The binder covers a surface made mostly of helices: a greasy, aromatic patch at one end, and at the other a mixed region where small and nonpolar residues sit among charged ones. The target is a PA2169 family four-helix-bundle protein, and the sequence shown may be one domain of it. The binder is a 93-residue miniprotein that meets this surface mainly with two helices. Every structure and every binding outcome described here was computed, not measured, so whether any of these designs really binds is unknown.

Target sequence: MGSAAKSLVETEGILRIVIEHLIDGQEGFQKLGESAKDETLKRLFLGESLKRAQFRGELESILHQEGVRDLHETGTAAGAFIRIWNGLAARLTGDDGILKAAEEAEHTVIEAYNDALSRDLPDPVKQVLAEQALWIVGRHNAIRSARENGTD

Starting binder sequence: SKDIKDDLRELLRAAKEFFENLFDLLRRSIRYFLKVLKDNGGDPEDFSERDIDVLGIYFYRLRRYFDDFFDVFKIIFDNFSFDDFFDVILDAL

Predicted complex (target, then binder):
Amino acid sequence: MGSAAKSLVETEGILRIVIEHLIDGQEGFQKLGESAKDETLKRLFLGESLKRAQFRGELESILHQEGVRDLHETGTAAGAFIRIWNGLAARLTGDDGILKAAEEAEHTVIEAYNDALSRDLPDPVKQVLAEQALWIVGRHNAIRSARENGTD
Amino acid sequence: SKDIKDDLRELLRAAKEFFENLFDLLRRSIRYFLKVLKDNGGDPEDFSERDIDVLGIYFYRLRRYFDDFFDVFKIIFDNFSFDDFFDVILDAL
Repeated sequence: MGSAAKSLVETEGILRIVIEHLIDGQEGFQKLGESAKDETLKRLFLGESLKRAQFRGELESILHQEGVRDLHETGTAAGAFIRIWNGLAARLTGDDGILKAAEEAEHTVIEAYNDALSRDLPDPVKQVLAEQALWIVGRHNAIRSARENGTD
Repeated sequence: SKDIKDDLRELLRAAKEFFENLFDLLRRSIRYFLKVLKDNGGDPEDFSERDIDVLGIYFYRLRRYFDDFFDVFKIIFDNFSFDDFFDVILDAL
């Protein structure tokens, strides 16, 4: 109980922060997908929103299995600001602005994953986070490459 | 299509909420530390492992909050052009 309780407190705190950033991504990509005019871009962002919801559910399931009951996370305050800023950019610059906003939003969540992975977490939890982070980084690189190669 | 004044008002409200959340987190962190210190007779060496872990999470969350804050500034500066700003001001003169 004592050792498990200590591990649960630290793991719970770290995962709640990652979940907050996933909610930022889920809501942010939903708005970007709703705002995008190009249908391929729209499907990309709405799919990304669903993927973030999937990752969120995986982490919430870990916490639930460990006895955490009050999972009422919202997004971060920084994410709320970023979503408003990105909506303004989309109205002013169209799909080019939306692509730039999507690339910039990934930096915040990638750093949150890197911070979480730097912590002393149980190996199964680290594996889940690492797999999610690799997917998010791969998507970030794909968005950056698309901006550099032809959407400008 | 929408009023830029309304967008700016929303940005200011989000910035206000950001700082309110920062100060609330700081206040909760200090209050928890003082409670634990009082419960242990003023001696940090008597803190339980659970209390140390909880304090660690408060400090971790504070550091994340500052990192997110700098990410917001980076987005603003990457999208803001000082040359365009000066051009608008000079045209207004």

On the target, F81, I82, I84, W85 and L88 form the greasy patch, with R91 at its edge. The mixed region includes V9, E10, G13, I14, I17 and E20 from one helix, A112 and D115 from another, and R119 in a loop. The starting design was the first current lead.

## Variant 1: R61Y + D68H

Both changes fell on the binder's helix 2. R61 lay against target I17 and formed a salt bridge with target E20, while D68 hydrogen-bonded to target H21 and rested on A78. Provided R61Y and D68H were present, the binder's hold on the target was predicted to loosen, and the current lead stayed as it was. The model could not place this variant on the target with confidence, so its new contacts are unknown. A likely factor is that tyrosine carries no positive charge to pair with E20, though the two changes were not separated.

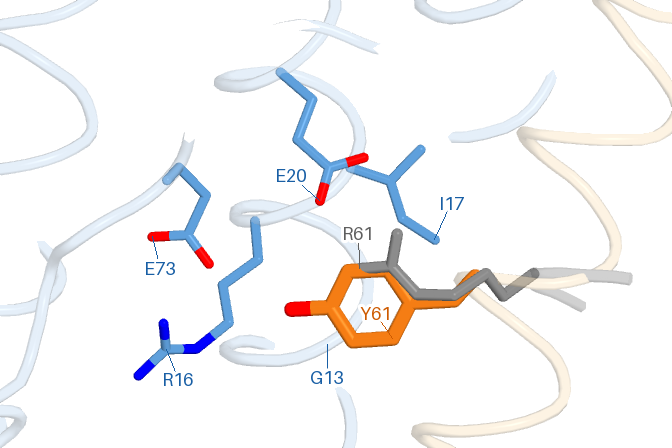
R61Y in close-up, with the old side chain gray, the new one orange and target residues G13, R16, I17, E20 and E73 blue, the variant being laid onto the earlier design's pose. These views use one predicted model apiece and draw its polar contacts as dashes; some don't hold up in repeat predictions, and the text doesn't count them.

## Variant 2: K2R + D7F + R61L

K2 and D7 sit on the binder's helix 1. K2 came only faintly near target R91, whereas D7 rested on target L88 and formed a salt bridge with R91. On helix 2, R61 again supplied the contact with I17 and the salt bridge with E20. Incorporating K2R, D7F and R61L was predicted to reduce affinity, so the lead did not change. Again the model gave no trustworthy placement. K2R kept its positive charge, but D7F and R61L each removed a charge that had an opposite partner on the target, which may account for the loss.

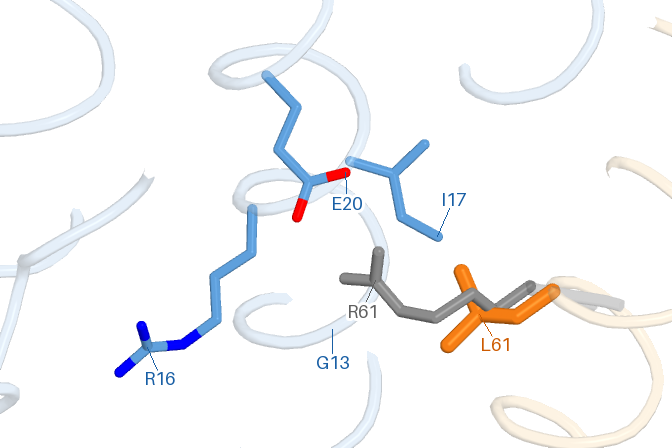
R61L in close-up, the variant laid onto the earlier design's pose, with target residues G13, R16, I17 and E20.

## Variant 3: D7G + E10D

Both positions are on helix 1, facing the greasy patch. D7 had its contact with L88 and its salt bridge with R91, and E10 lay against target I84. Curator's note: with D7G and E10D in place, the binder plausibly bound the target worse, by prediction, and the lead was kept. No reliable pose emerged. Glycine has no side chain with which to reach L88 or pair with R91, and aspartate is shorter than glutamate, so both positions probably offered the target less. Which mattered more cannot be told.

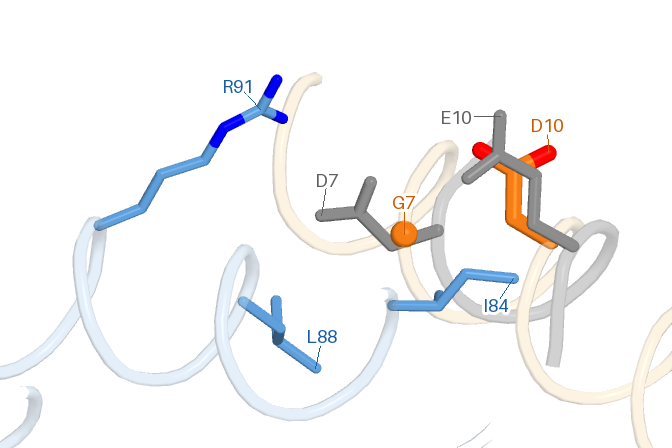
D7G and E10D in close-up, with target residues I84, L88 and R91.

## Variant 4: I57V

I57, on helix 2, rested against target E10 and G13. This single change trimmed it to valine, a slightly smaller nonpolar residue. Provided I57V was present, the binder's hold on the target was predicted to tighten, and the variant became the current lead. V57 kept its contact with G13 but no longer lay firmly against E10. The slimmer side chain may simply fit better beside glycine, since the contacts themselves show a loss rather than a gain.

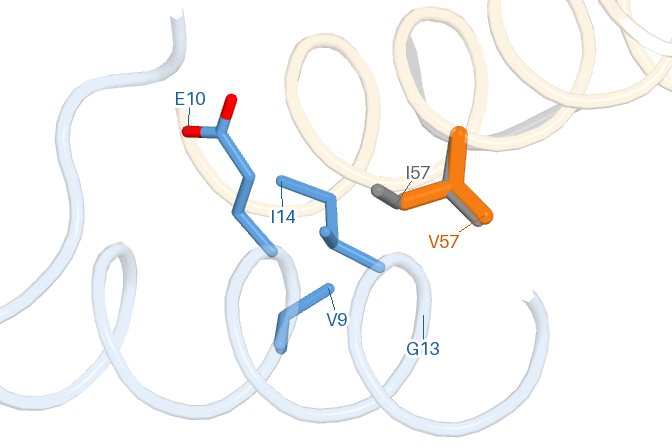
I57V in close-up, with target residues V9, E10, G13 and I14.

## Variant 5: R64I + V72F

R64 and V72 are both on helix 2. R64 lay along target E111, A112 and D115 and formed a salt bridge with D115. V72 nestled against target A78 and F81. Incorporating R64I and V72F was predicted to reduce affinity by a large margin, and the lead stood. The model was not confident of any placement. Isoleucine cannot pair with D115, and phenylalanine is much bulkier than valine, so either change could have done harm.

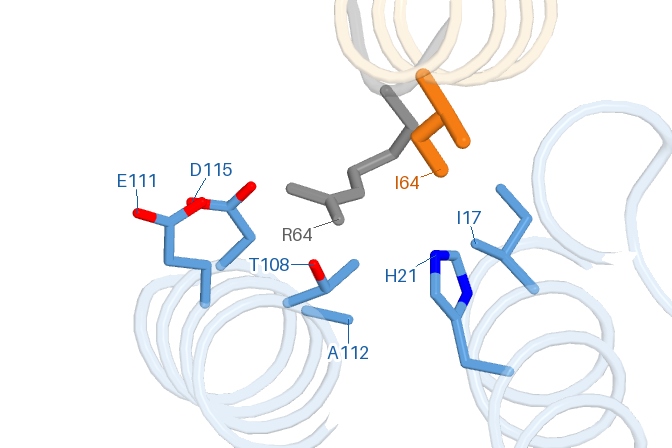
R64I in close-up, the variant laid onto the earlier design's pose, with target residues I17, H21, T108, E111, A112 and D115.

## Variant 6: A14Y

A14, on helix 1, touched target F81 with its small methyl group. Tyrosine put a large aromatic ring there. Curator's note: with A14Y in place, the binder plausibly bound the target about the same, according to the model, and the variant was not carried forward. Y14 reached A80, F81 and I84. Elsewhere, binder D53 gained a hydrogen bond to target S7 and V57 regained contact with E10, but binder E10 lost its contact with I84. The extra ring contact may have been offset by costs that the contacts do not show.

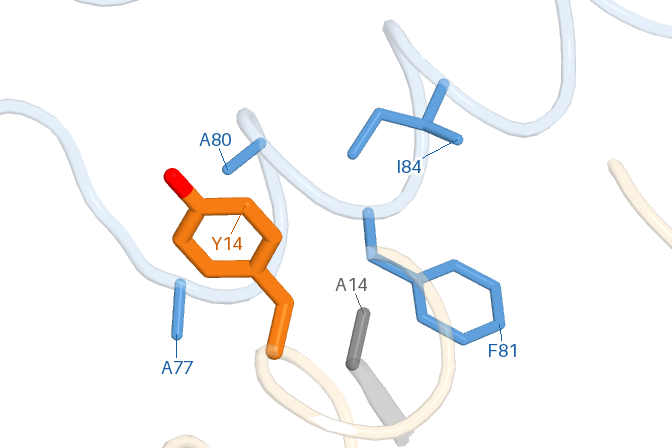
A14Y in close-up, with target residues A77, A80, F81 and I84.

## Variant 7: D3E + V54K

D3, on helix 1, sat at the margin near target R91. V54, on helix 2, made only a glancing contact with target V9. Provided D3E and V54K were present, the binder's hold on the target was predicted to tighten, and both changes were carried into the new lead. Neither new side chain made more than a faint contact, though binder N21 now rested on target A77. The longer acid at position 3 keeps a charge suited to R91, but the contacts do not really explain the gain or say which change produced it.

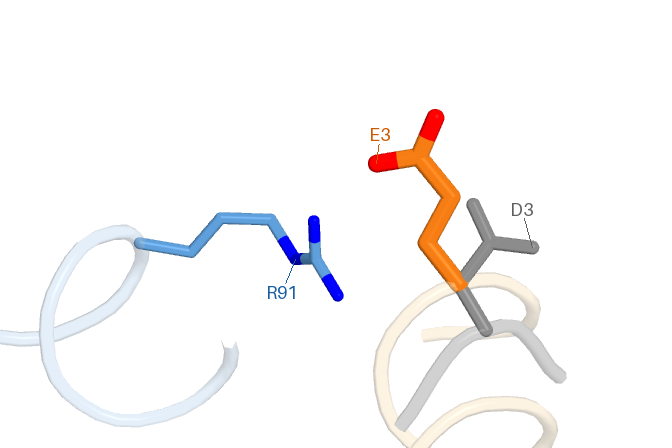
D3E in close-up, with target residue R91.

## Variant 8: V57K

This change returned to position 57 on helix 2, where V57 lay against target G13. Lysine replaced the compact nonpolar side chain with a long, positively charged one. Incorporating V57K was predicted to reduce affinity sharply, and the lead was unchanged. The model found no dependable placement. Target E10 is close enough that a positive charge might have seemed welcome, but lysine's length and its need for water probably suit this close-packed spot badly.

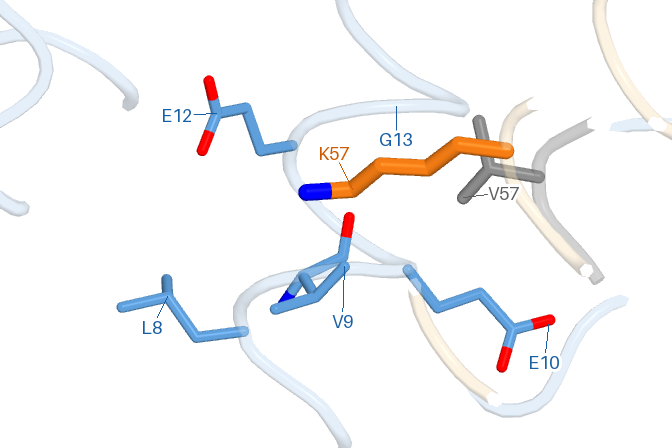
V57K in close-up, the variant laid onto the earlier design's pose, with target residues L8, V9, E10, E12 and G13.

## Variant 9: F59D + V72I

F59, on helix 2, had no steady contact with the target. V72, farther along the same helix, lay against target A78 and F81. Curator's note: with F59D and V72I in place, the binder plausibly bound the target far better, by computation, and this variant became the current lead. D59 formed a salt bridge with target R119, while I72 kept the contacts of V72. Binder E49 also gained a salt bridge with target K6, and E17 came to rest on A77, though F18 and N21 both lost contact with A77. The new opposite-charge pair at R119 is a plausible contributor, but V72I was not tested apart from it.

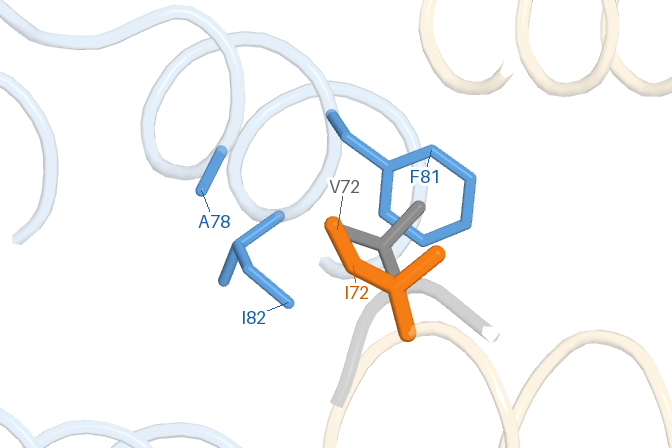
V72I in close-up, with target residues A78, F81 and I82.

## Variant 10: L11M + R63S + I75P

L11, on helix 1, rested against target F81, I84 and W85. On helix 2, R63 sat close to the like-charged target R119, and I75 lay against F81 and W85. Provided L11M, R63S and I75P were present, the binder's hold on the target was predicted to loosen greatly, so the lead stayed put. No confident pose was available to show the new contacts. Proline tends to disrupt helices, which makes I75P a reasonable suspect, but the three changes were not separated here.

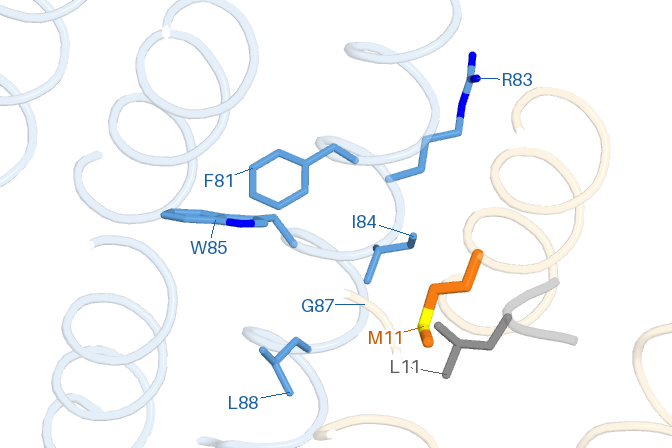
L11M in close-up, with target residues F81, R83, I84, W85, G87 and L88.

## Variant 11: I4M + Y60P

I4, on helix 1, only grazed target L92. Y60, on helix 2, was far more engaged: it lay against target I14, I17, D115, A116 and R119, and its side chain hydrogen-bonded to the backbone of A112. Incorporating I4M and Y60P was predicted to reduce affinity by a wide margin, and the lead was retained. The variant could not be placed with confidence. Proline lacks tyrosine's ring and hydroxyl and is poorly suited to a helix, so Y60P probably accounts for much of the loss, although I4M came with it.

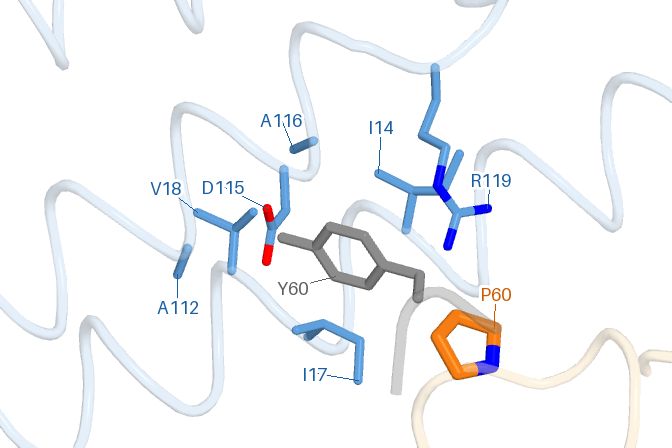
Y60P in close-up, with target residues I14, I17, V18, A112, D115, A116 and R119.

## Variant 12: E17S + D53E

E17, on helix 1, rested on target A77. D53, on helix 2, lay against target V9 and E10, with its negative charge close to that of E10. Curator's note: with E17S and D53E in place, the binder plausibly bound the target far worse, in the model's estimate, and the lead was kept. S17 made no steady contact. E53 lost its contact with V9 and stayed near the like charge of E10. Elsewhere, the D59 salt bridge with R119 and the Y60 hydrogen bond to A112 both disappeared. Losing those polar links may explain much of the drop, but not which change caused it.

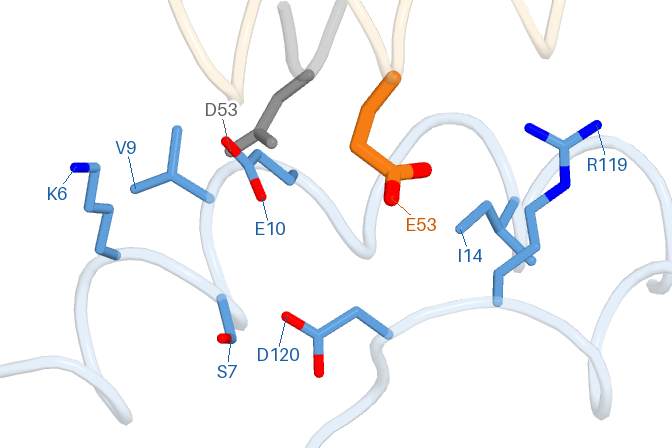
D53E in close-up, with target residues K6, S7, V9, E10, I14, R119 and D120.

## Variant 13: Y60A + R64Q

On helix 2, Y60 still had its broad contact with I14, I17, D115, A116 and R119 and its hydrogen bond to the backbone of A112. R64 lay against target H21, A112 and D115, with a salt bridge to D115. Provided Y60A and R64Q were present, the binder's hold on the target was predicted to loosen, and neither change was carried forward. A60 was left with only faint contacts. Q64 touched I17, H21 and A112 but could not form the salt bridge, though nearby R63 now paired with D115. The lost ring and charge may have outweighed that replacement.

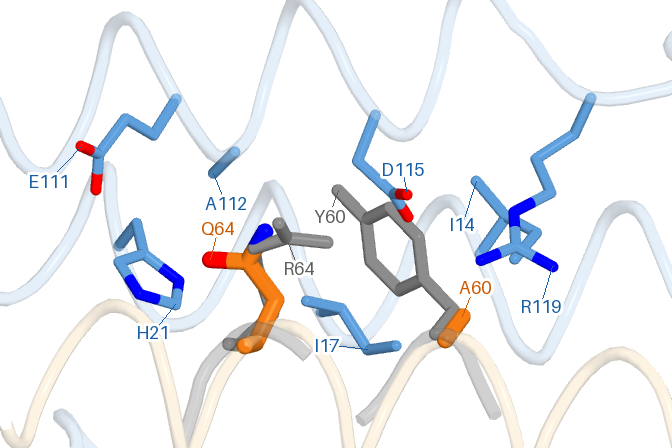
Y60A and R64Q in close-up, with target residues I14, I17, H21, E111, A112, D115 and R119.

## Variant 14: E10I

E10, on the binder's helix 1, by now had only a light contact with target I84. The change replaced its acid with a nonpolar side chain. Incorporating E10I was predicted to reduce affinity, and the lead remained in place. I10 touched I84 just as lightly as before. Binder L11, F18 and N21 gained contacts, but E17 left A77, the E49 salt bridge with K6 was lost, and so was the hydrogen bond from the backbone of G56 to R119. Those polar losses may have contributed, but the contact at position 10 itself does not explain the result.

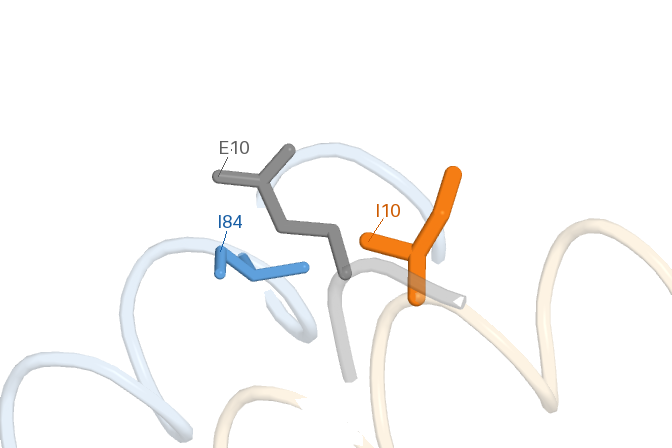
E10I in close-up, with target residue I84.

## Variant 15: L11M + G56R + D71R

L11, on helix 1, lay against F81, I84 and W85. On helix 2, the backbone of G56 hydrogen-bonded to target R119, and D71 hydrogen-bonded to target T108. Curator's note: with L11M, G56R and D71R in place, the binder plausibly bound the target better, by prediction, and all three changes entered the new lead. M11 kept the same greasy contacts. R56 kept its backbone hydrogen bond and added contact with target E10, while R71 kept its bond to T108 and also lay against I82. The longer arginines probably helped by reaching more of the target, with R56 bringing a positive charge near E10, but the trio was not taken apart.

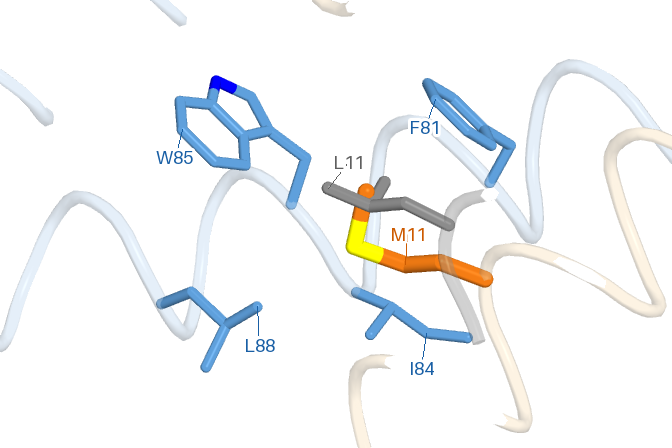
L11M in close-up, with target residues F81, I84, W85 and L88.

## Variant 16: D53A + Y60A + R64Q

All three positions are on helix 2. D53 lay against target K6, V9 and E10, with its charge close to E10. Y60 now also touched V18 besides its earlier partners, and kept its hydrogen bond to the A112 backbone. R64 still paired with D115. Provided D53A, Y60A and R64Q were present, the binder's hold on the target was predicted to hold about steady, and the lead was not replaced. A53 kept contact with V9 and E10, while A60 and Q64 had only faint contacts. Removing the like charge near E10 may have offset some of the losses, but the altered background could equally have mattered.

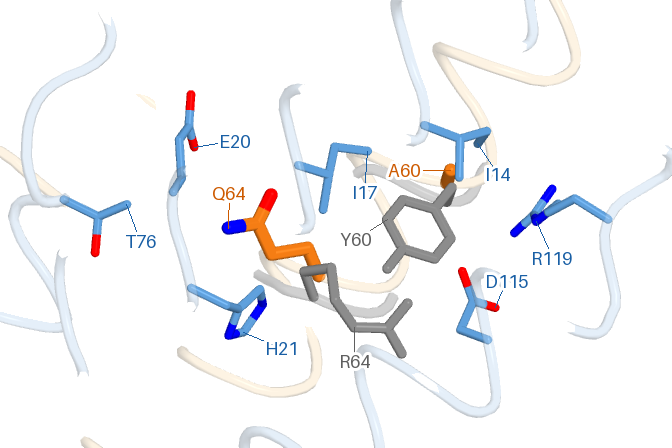
Y60A and R64Q in close-up, with target residues I14, I17, E20, H21, T76, D115 and R119.

## Variant 17: V57A + Y60F + I72L

These helix 2 positions were all engaged: V57 against target E10 and G13, Y60 across I14, I17, V18, D115, A116 and R119 with its hydrogen bond to A112, and I72 against A78 and F81. Incorporating V57A, Y60F and I72L was predicted to reduce affinity severely, so the lead held its place. A57 had no steady contact. F60 kept most of the ring's contacts but lost V18 and the hydrogen bond, as phenylalanine has no hydroxyl. L72 gained I82. The shortened side chain at 57 and the missing hydroxyl at 60 are both plausible causes, and they cannot be separated.

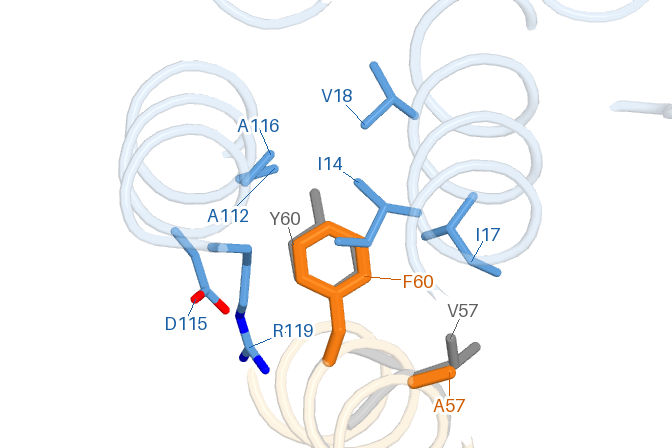
Y60F and V57A in close-up, with target residues I14, I17, V18, A112, D115, A116 and R119.

## Variant 18: I75P

I75, on helix 2, lay against target F81 and W85. This time proline was tried there alone. Curator's note: with I75P in place, the binder plausibly bound the target worse, by prediction, and the change was not kept. P75 made no steady contact. Binder D67, R71 and I72 picked up new neighbors, but R71 lost I82 and its hydrogen bond to T108, and Y60 lost V18. Proline's poor fit within a helix, together with the lost greasy contact, is a reasonable explanation.

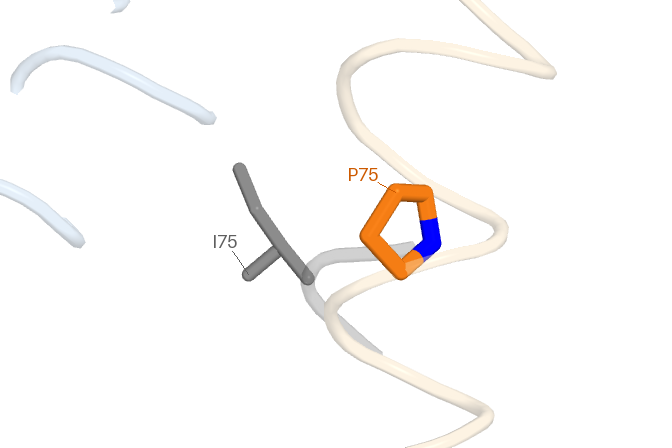
I75P in close-up, the old binder laid onto the new pose, with no target residue close enough to be drawn.

## What this target wants from a binder

The best design overall was the lead set by L11M + G56R + D71R, which also carried I57V, D3E + V54K and F59D + V72I. It was predicted to bind far better than the starting design.

Final binder sequence: SKEIKDDLREMLRAAKEFFENLFDLLRRSIRYFLKVLKDNGGDPEDFSERDIDKLRVYDYRLRRYFDDFFRIFKIIFDNFSFDDFFDVILDAL

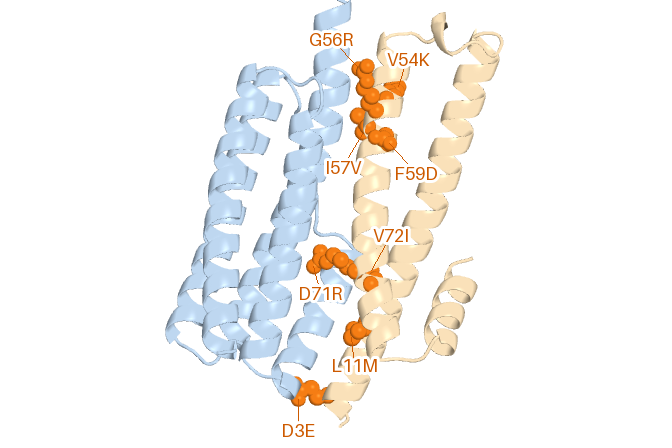
The whole final complex, with the target pale blue, the binder pale orange and the side chains that differ from the start shown as orange spheres.

The predictions favor a compact, branched nonpolar residue at binder position 57, beside target G13. Valine was preferred to isoleucine, and lysine alone was sharply unfavorable; alanine also fared badly, but only in company. Position 60 appears to want tyrosine, whose ring covers I14 and I17 while its hydroxyl reaches the A112 backbone. Its replacements always came with other changes, and one such set held level, so the case is suggestive rather than settled.

Charges should face their opposites. Aspartate at 59 suits R119, aspartate at 7 suits R91, and arginines at 61 and 64 suit E20 and D115, though none of these was isolated. Arginines at 56 and 71 came in with a favorable set. Glutamate at 10 is worth keeping, since isoleucine alone was predicted to be worse there, for reasons the contacts leave unclear.

Against the greasy patch, position 75 favors isoleucine over proline. Position 72 seems to suit valine or isoleucine, while phenylalanine and leucine appeared only in unfavorable sets. Position 11 accepts leucine or methionine, and a larger ring at 14 brought no predicted benefit. Above all, the predictions favor avoiding proline in helix 2, a long charged chain at 57, and any exchange that strips a charge from its partner without replacing it.